Tuning a minibinder against a bacterial acyl dehydratase

The binder covers a surface of this bacterial acyl dehydratase made of exposed beta strands, neighbouring loops and a small patch of helix.

Target sequence: MTGTPPLETPPLSERYFDDYVPGLAAVSAPVEVTEAAIVAFATAFDPHAMHVDPEAAREGEFGGLIASGWHTTALMMRLLVDTFLNPAASIASPGVDELRWHRPVRPGDVLRGRFSVLSATPSRSKPDRGLVRIGIELVNQDEELVMSQTMLVLQRRRPAVGGG

Starting binder, 63 residues: MRRFRDVIRLRDEGVLMAIIIEYVDDEVVSITAESSDGSRLEVYSKVNDNGSVLARPKPVERR

This is the structural model for those sequences.
């Protein structure tokens, strides 16, 4: 361990809007992307040959099977809710900005998510919530950027009555 | 030995900062923070049991 002072931020399941402050950041545990997962996702959601058929993919532009960009984005969401964003306090997302897929993801790649609070703005019209802008990146085992976006999410504030 | 380095760039109260996490064989060995001029900042951090990291540079104090 690094020996740094304890972090004041509550555990993931106890985080509300008030806990997402600029400067807060996280890195996920690594996750391996398997061929089976690539084929399963793409068969259901993005059945292009380069994502579902390893033999056809070898003959194509990428020289082998690659994950759908939407699979990569779905994987990022799982890492996000497992690592940084408390889904129990999420109300809704009005969307994402500047989603980019920078590099292919291949069987055997190991990905990590990087998450940071870019801004947190209390709602002026609804005092029980605020808007959090989350910077999101996925990187691979070679420190190469695979995917990036900014996510906007409305999070509940901690309930007004102190439930101590 | 496989080394891996994460750098997270961020802004707090107008100050540009970076958090630097270093790994050896997938284990965290260092977590540091610095401002854009290279000066060291204190960082609050936790490495969770599953290997994920939570970090925040210490907020700049009013003088």
């Amino acid at each position: 361990m690094t020996g740094t002072p304890p972090l004041e931020t509550p555990p993931l399941s106890e985080r509300y809007f008030d806990d997402y402050v600029p400067g807060l950041a996280a890195v996920s545990a690594p996750v391996e992307v398997t061929e089976a997962a690539i084929v399963a996702f793409a068969t259901a959601f993005d059945p292009h040959a380069m994502h579902v058929d390893p033999e056809a993919a070898r003959e194509g532009e990428f020289g082998g099977l690659i994950a759908s960009g939407w699979h990569t984005t779905a994987l990022m969401m799982r890492l996000l809710v497992d690592t940084f964003l408390n889904p129990a306090a999420s109300i809704a997302s009005p969307g994402v900005d500047e989603l980019r897929w920078h590099r292919p993801v291949r069987p055997g790649d190991v990905l990590r998510g990087r998450f940071s609070v870019l801004s947190a703005t209390p709602s002026r019209s609804k005092p029980d919530r605020g808007l959090v802008r989350i910077g999101i990146e996925l990187v691979n085992q070679d420190e190469e950027l695979v995917m990036s976006q900014t996510m906007l999410v409305l999070q509940r504030r901690r309930p007004a009555v102190g439930g101590g | 030995m496989r080394r891996f380095r994460d750098v997270i760039r961020l802004r707090d109260e107008g100050v540009l900062m970076a958090i630097i996490i270093e790994y050896v064989d997938d284990e965290v060995v260092s977590i540091t923070a610095e401002s854009s001029d290279g000066s060291r900042l204190e960082v609050y951090s936790k490495v969770n049991d599953n290997g994920s990291v939570l970090a925040r540079p210490k907020p700049v104090e009013r003088r």

The binder's fifth strand pairs with the target backbone at Ala25 and Val27, while its first strand runs past target Arg112, Arg114 and Glu143. All structures and binding changes here are computed by a model, not measured. Each round makes replacements in the parent sequence, the best binder so far, which carries on unchanged unless a variant improves on it.

1. Phenylalanine goes in place of Ser45, tryptophan in place of Gly51 and alanine in place of Ser52. Ser45 grazes target Leu7, Gly51 has no lasting partner, and Ser52 rests against target Ser28. Is this expected to enhance or reduce affinity? Result: Expected to reduce it greatly. The model finds no reliable binding arrangement. Large rings at two small positions may crowd the fifth strand and its neighbour, though no replacement can be singled out.

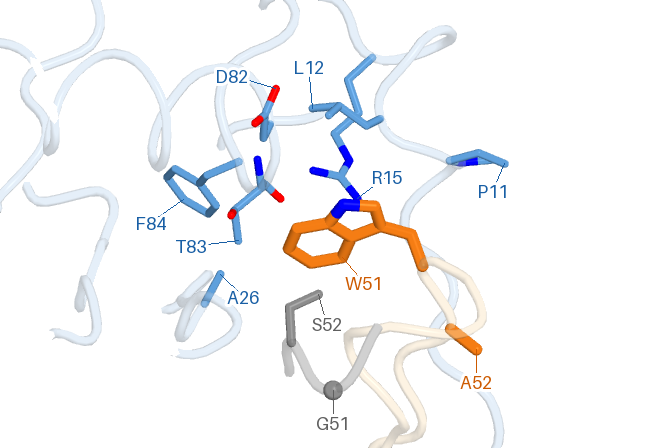
Tryptophan 51 and alanine 52, overlaid on the parent's pose near target Arg15, Thr83 and Phe84, with old side chains gray, new ones orange and target residues blue. Each close-up shows one of several predicted models, with close polar atoms joined by dashes; the text counts only contacts that most of the models share.

2. Does phenylalanine in place of Leu10, which lies against target Gly23, sacrifice predicted binding strength? Result: No, strength is about preserved. The ring still meets Gly23. Binder Arg5 gains a backbone hydrogen bond to target Arg114, while binder Arg56 leaves Gly23. The extra bulk seems to offer no net benefit.

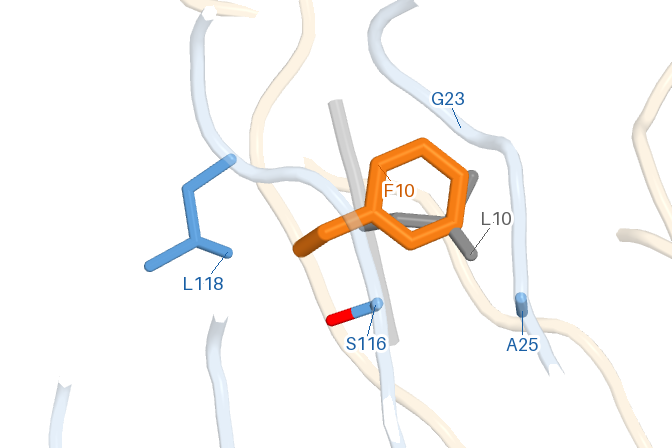
Phenylalanine in place of Leu10, beside target Gly23, Ala25 and Ser116.

3. Glutamine goes in place of Arg3, histidine in place of Ile31, and glutamate in place of both Tyr44 and Ala55. Arg3 brushes target Glu143, Ile31 has no steady partner, Tyr44 covers target Pro5 and Leu7, and Ala55 pairs with the backbone of target Ala25. Would this variant improve our hit? Result: No, a large predicted setback. It has no dependable placement. Putting charges beside nonpolar target residues is one plausible cause.

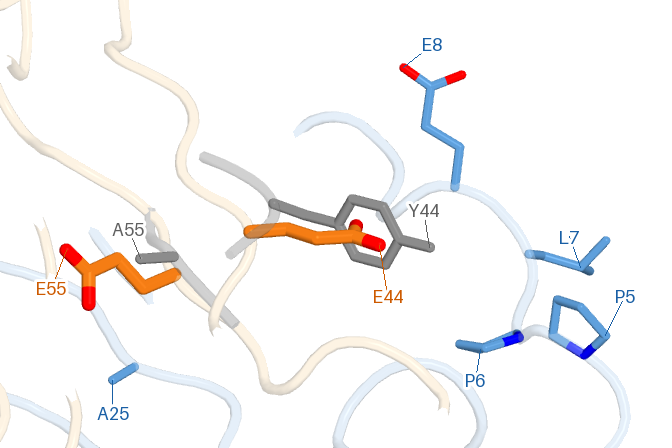
Glutamates 44 and 55, with target Pro5, Leu7, Glu8 and Ala25.

4. Valine goes in place of Leu54, glutamine in place of Ala55 and phenylalanine in place of Pro57. Leu54 nestles among target Leu7, Thr9, Leu24 and Phe84, Ala55 bonds to target Ala25, and Pro57 meets target Gly23. Is the variant expected to keep, gain or lose binding? Result: Likely to lose much of it. The model cannot settle on a complex. Valine may be too short for leucine's hydrophobic pocket, but either companion replacement could also disturb the strand pairing.

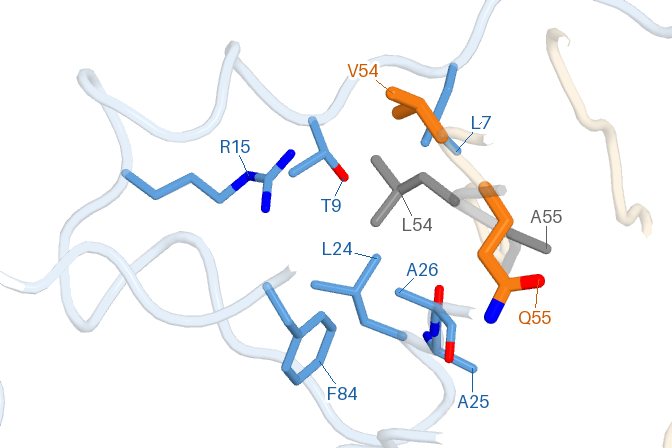
Valine 54 and glutamine 55, overlaid on the parent's pose near target Leu24, Ala25 and Phe84.

5. Leucine goes in place of Arg5, isoleucine in place of Asp12, tryptophan in place of Leu54 and phenylalanine in place of Ala55. Arg5 has a backbone hydrogen bond to target Glu143, Asp12 skims target Pro22, and Leu54 and Ala55 hold the pocket and the strand pairing. Does predicted binding get worse or better? Result: Much worse, most likely. No trustworthy arrangement emerges. Adjacent aromatic rings may be too bulky where the backbones must approach closely.

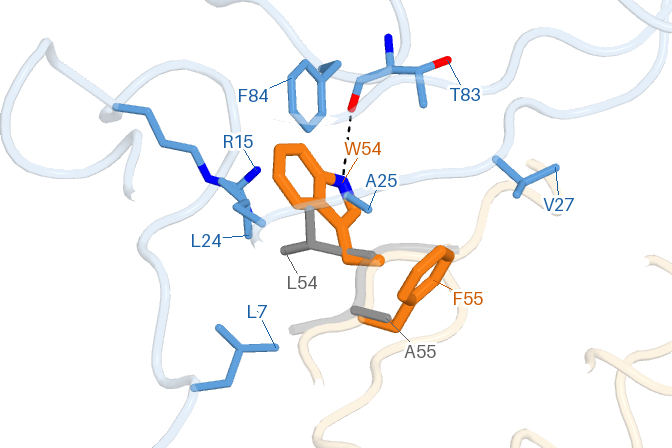
Tryptophan 54 and phenylalanine 55, with target Leu24, Ala25, Val27 and Phe84.

6. Does valine in place of Leu10, the neighbour of target Gly23, bring stronger predicted binding than the parent's? Result: Yes, stronger binding is predicted, and this becomes the parent sequence. Valine keeps the Gly23 contact. Binder Asp12 now rests on target Pro22, and binder Arg56 hydrogen-bonds to that proline's backbone, although binder Ile8 leaves target Ala25. A short, strand-favoring side chain may let this end sit closer.

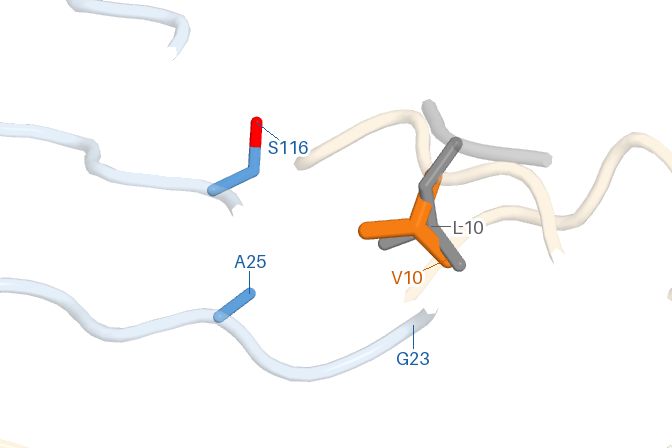
Valine in place of Leu10, beside target Gly23, Ala25 and Ser116.

7. Is valine in place of Ile8, which contacts target Val27 and Arg114, expected to enhance or reduce affinity? Result: Expected to do neither. Valine keeps Arg114 and trades Val27 for target Ala25, apparently an even exchange between small nonpolar partners.

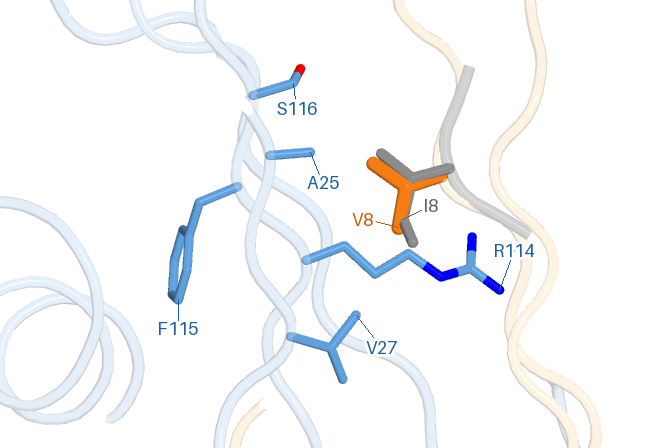
Valine in place of Ile8, among target Ala25, Val27 and Arg114.

8. Does leucine in place of Tyr44, which covers target Pro5 and Leu7, sacrifice predicted binding strength? Result: No, strength is about preserved. Leucine reaches the same residues, suggesting that this nonpolar patch needs neither the ring nor its hydroxyl.

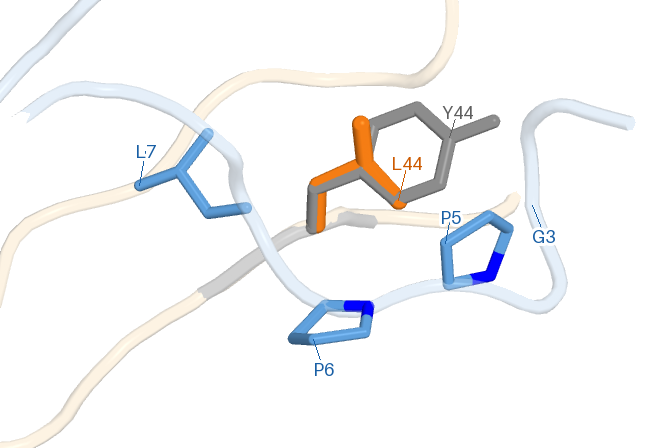
Leucine in place of Tyr44, next to target Pro5, Pro6 and Leu7.

9. Would isoleucine in place of Ser45, which only grazes target Leu7, improve our hit? Result: No, a large predicted setback. This replacement alone leaves the model unsure where the binder sits. Serine's slight contact does not explain that; perhaps a larger hydrophobic group disrupts the local structure, which would also fit the phenylalanine of round 1.

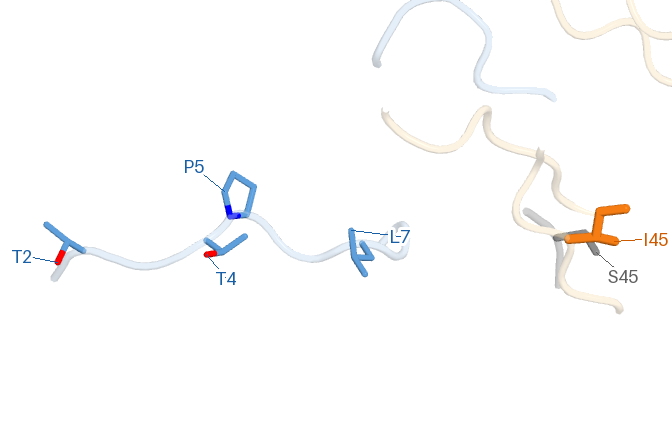
Isoleucine in place of Ser45, near target Thr4, Pro5 and Leu7.

10. Glutamine goes in place of Arg11, phenylalanine in place of Val43, tyrosine in place of Ala55 and asparagine in place of Arg56. Arg11 and Ala55 pair with the target backbone at Gly23 and Ala25, and Val43 brushes target Thr4. Arg56 lies along target Val21, Gly23 and Leu24 and bonds to Pro22. Is binding expected to be kept, gained or lost? Result: Likely lost, by a wide margin. No credible complex is found. Enlarging Ala55 is again a suspect, though never tested alone.

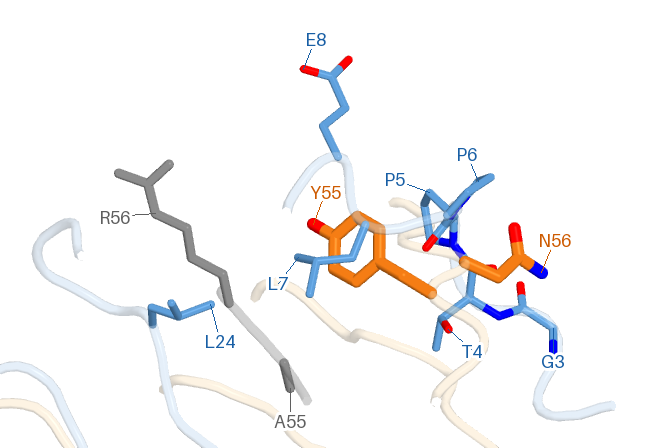
Tyrosine 55 and asparagine 56, overlaid on the parent's pose near target Pro5, Leu7 and Leu24.

11. Valine goes in place of both Ile8 and Pro59, and alanine in place of Tyr44. Ile8 meets target Val27 and Arg114, Tyr44 meets target Pro5 and Leu7, and Pro59 has no regular partner. Does predicted binding get worse or better? Result: Better, most likely, and all three enter the parent sequence. Val8 touches target Ala25 and Arg114, Ala44 keeps Leu7, and Val59 makes no steady contact. Since Val8 alone was neutral, the gain probably involves the other replacements or the combination, but the contacts do not explain it.

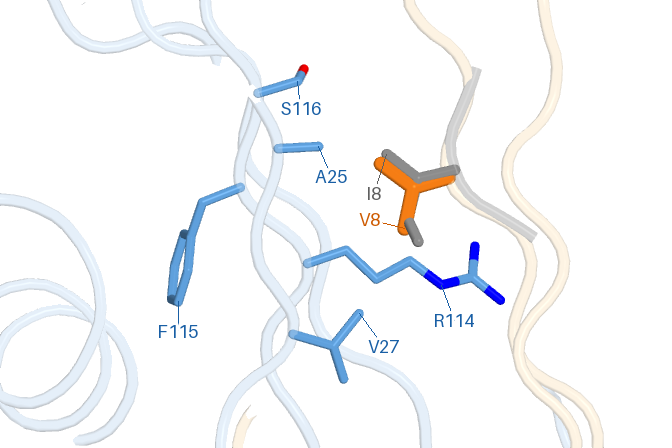
Valine in place of Ile8, with target Ala25, Val27 and Arg114.

12. Does serine in place of Arg11, now only skimming target Pro22 and Gly23, bring stronger predicted binding? Result: No; it roughly matches the parent. Serine skims the same residues, so arginine's length and charge appear dispensable here.

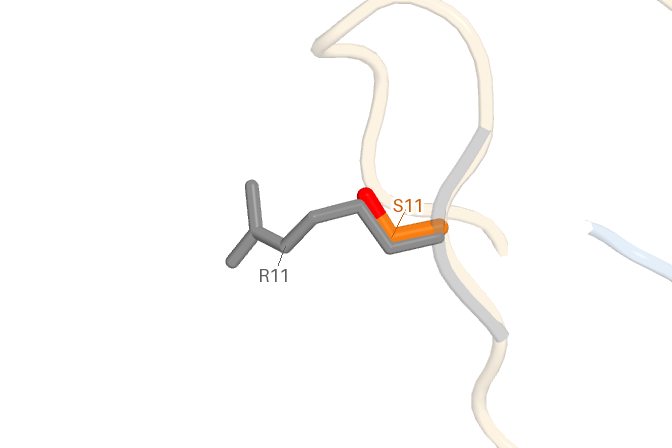
Serine in place of Arg11, with no target residue near enough to draw.

13. Tyrosine goes in place of Phe4, serine in place of Val7, lysine in place of Val10 and histidine in place of Arg56. Phe4 lies against target Arg112, Gln141 and Glu143, Val7 has a backbone hydrogen bond to target Arg114, Val10 touches target Gly23, and Arg56 spans target Val21 to Leu24. Is this expected to enhance or reduce affinity? Result: Expected to reduce it greatly. Ser7 and Lys10 lose steady contact, Tyr4 loses Gln141, and His56 loses Val21. Binder Asp12 leaves target Pro22, and binder Asp26 loses its salt bridge to target Arg112. Exchanging strand-favoring valines for polar residues may loosen the first strand.

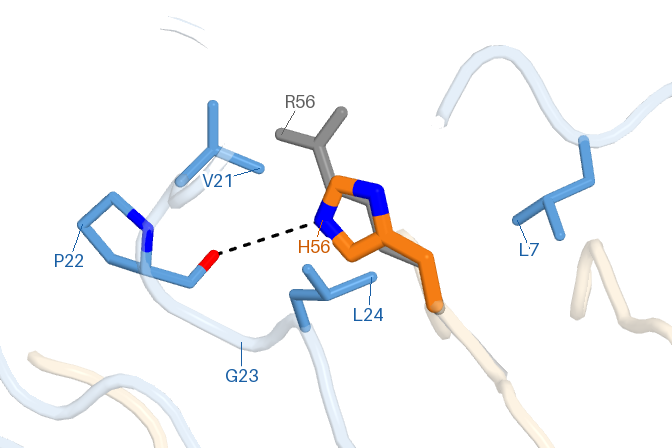
Histidine in place of Arg56, along target Val21, Pro22, Gly23 and Leu24.

14. Alanine goes in place of Arg9, tyrosine in place of Ile21, leucine in place of Ser45 and valine in place of Leu54. Arg9 and Ser45 lightly touch target Ser116 and Leu7 respectively, Ile21 rests on target Val27, and Leu54 fills its pocket. Does this sacrifice predicted binding strength? Result: Yes, heavily. The binder cannot be placed with any certainty. Leu45 resembles the damaging isoleucine of round 9, and the shortened residue 54 may add to the loss.

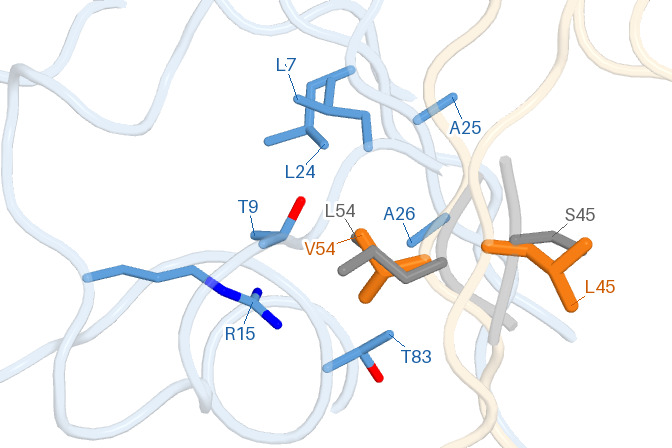
Leucine 45 and valine 54, with target Leu7, Thr9, Arg15 and Leu24.

15. Leucine goes in place of both Phe4 and Ala55, and glutamine in place of Tyr23. Phe4 covers target Arg112, Gln141 and Glu143, Tyr23 brushes target Val27 and Arg112, and Ala55 pairs with target Ala25. Would this improve our hit? Result: No, a large predicted setback. Leu4 only grazes Arg112 and Glu143, and Gln23 loses steady contact. Leu55 keeps the backbone bond and also presses on Ala25, while binder Val8, Ile21 and Arg56 lose target Ala25, Val27 and Gly23 respectively. Both the missing rings and crowding at position 55 could contribute.

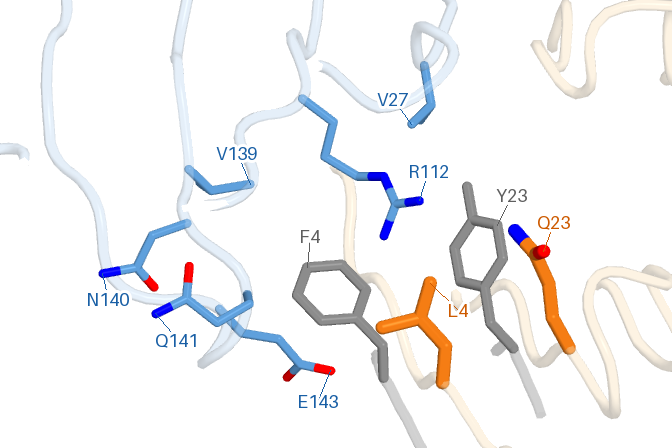
Leucine 4 and glutamine 23, near target Val27, Arg112, Gln141 and Glu143.

16. Serine goes in place of Arg11, aspartate in place of Asn50 and glutamine in place of Arg56. Arg11 skims target Pro22 and Gly23, Asn50 skims target Ala29, and Arg56 spans target Val21 to Leu24. Is binding expected to be kept, gained or lost? Result: Likely kept. Ser11 forms a backbone hydrogen bond with Gly23, Asp50 stays marginal, and Gln56 retains only Leu24. The changes may offset each other, or simply matter little.

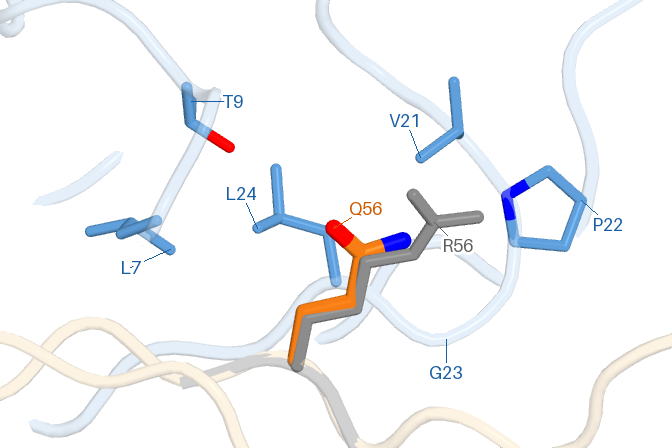
Glutamine in place of Arg56, beside target Val21, Pro22 and Leu24.

17. Tyrosine goes in place of Phe4, serine in place of Arg11, aspartate in place of Glu22 and valine in place of Pro57. Phe4 covers target Arg112, Gln141 and Glu143, Arg11 skims target Pro22 and Gly23, Glu22 has no steady partner, and Pro57 grazes Gly23. Does predicted binding get worse or better? Result: Better, most likely, and all four join the parent sequence. Tyr4 keeps the ring's contacts and hydrogen-bonds to the backbone of target Asn140. Ser11 and Val57 both pair with the Gly23 backbone, binder Leu54 reaches target Arg15, and Asp22 stays clear. Unlike proline, valine has a backbone NH to donate, plausibly extending the strand pairing. Ser11 alone was neutral, and none of the others is isolated.

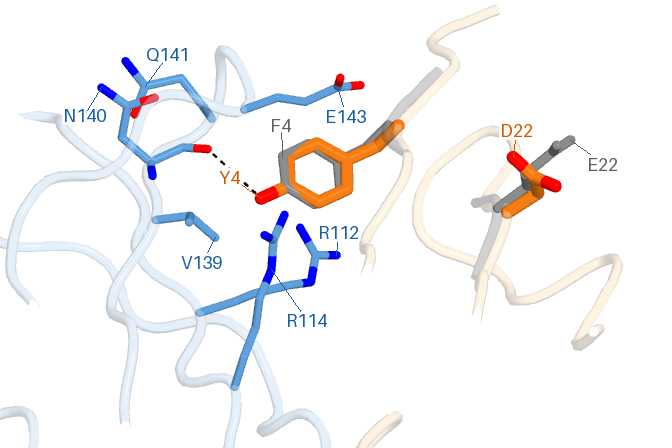
Tyrosine 4 and aspartate 22, with target Arg112, Asn140, Gln141 and Glu143.

18. Does glutamine in place of Arg56, which lies along target Val21, Gly23 and Leu24 and bonds to Pro22, bring stronger predicted binding? Result: No; it roughly matches the parent. Glutamine keeps Leu24 and the hydrogen bond to the Pro22 backbone, suggesting that arginine's charge and extra reach are not essential.

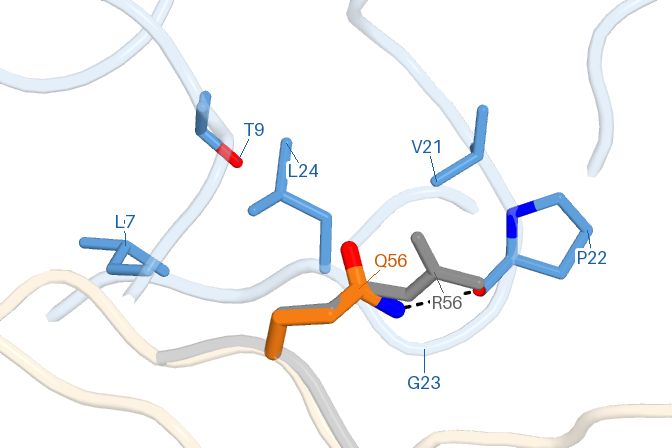
Glutamine in place of Arg56, near target Pro22, Gly23 and Leu24.

The best design is the round 17 variant, with a confidently modelled interface and far better predicted binding than the start. It carries Tyr4, Val8, Val10, Ser11, Asp22, Ala44, Val57 and Val59.

Final binder: MRRYRDVVRVSDEGVLMAIIIDYVDDEVVSITAESSDGSRLEVASKVNDNGSVLARVKVVERR

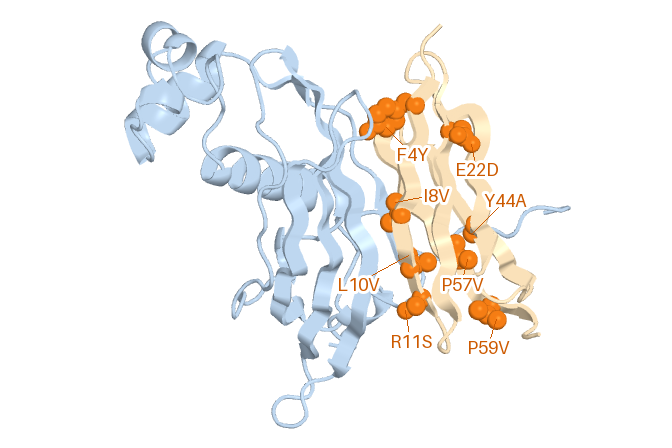
The final complex, with the target pale blue, the binder pale orange and side chains that differ from the start as orange spheres.

The predictions favor a binder that pairs backbone to backbone with target Val27, Ala25 and Gly23, through binder Val53, Ala55, Val57 and Ser11. They favor keeping Leu54 among target Leu7, Thr9, Arg15, Leu24 and Phe84, and keeping position 55 small, although every replacement at those two sites came with others.

On the binder's first strand, they favor an aromatic ring at position 4, with tyrosine able to bond to target Asn140, and compact valines at 7, 8 and 10, the last having the clearest support. Binder Asp6 and Asp26 supply the negative charges that meet target Arg114 and Arg112. Position 44 accepts nonpolar residues of varied size, and position 56 accepts arginine or glutamine.

The predictions most clearly disfavor a larger hydrophobic residue in place of binder Ser45. With less certainty, they also argue against resizing Leu54, enlarging Ala55, removing the ring at position 4, or putting polar residues at positions 7 and 10.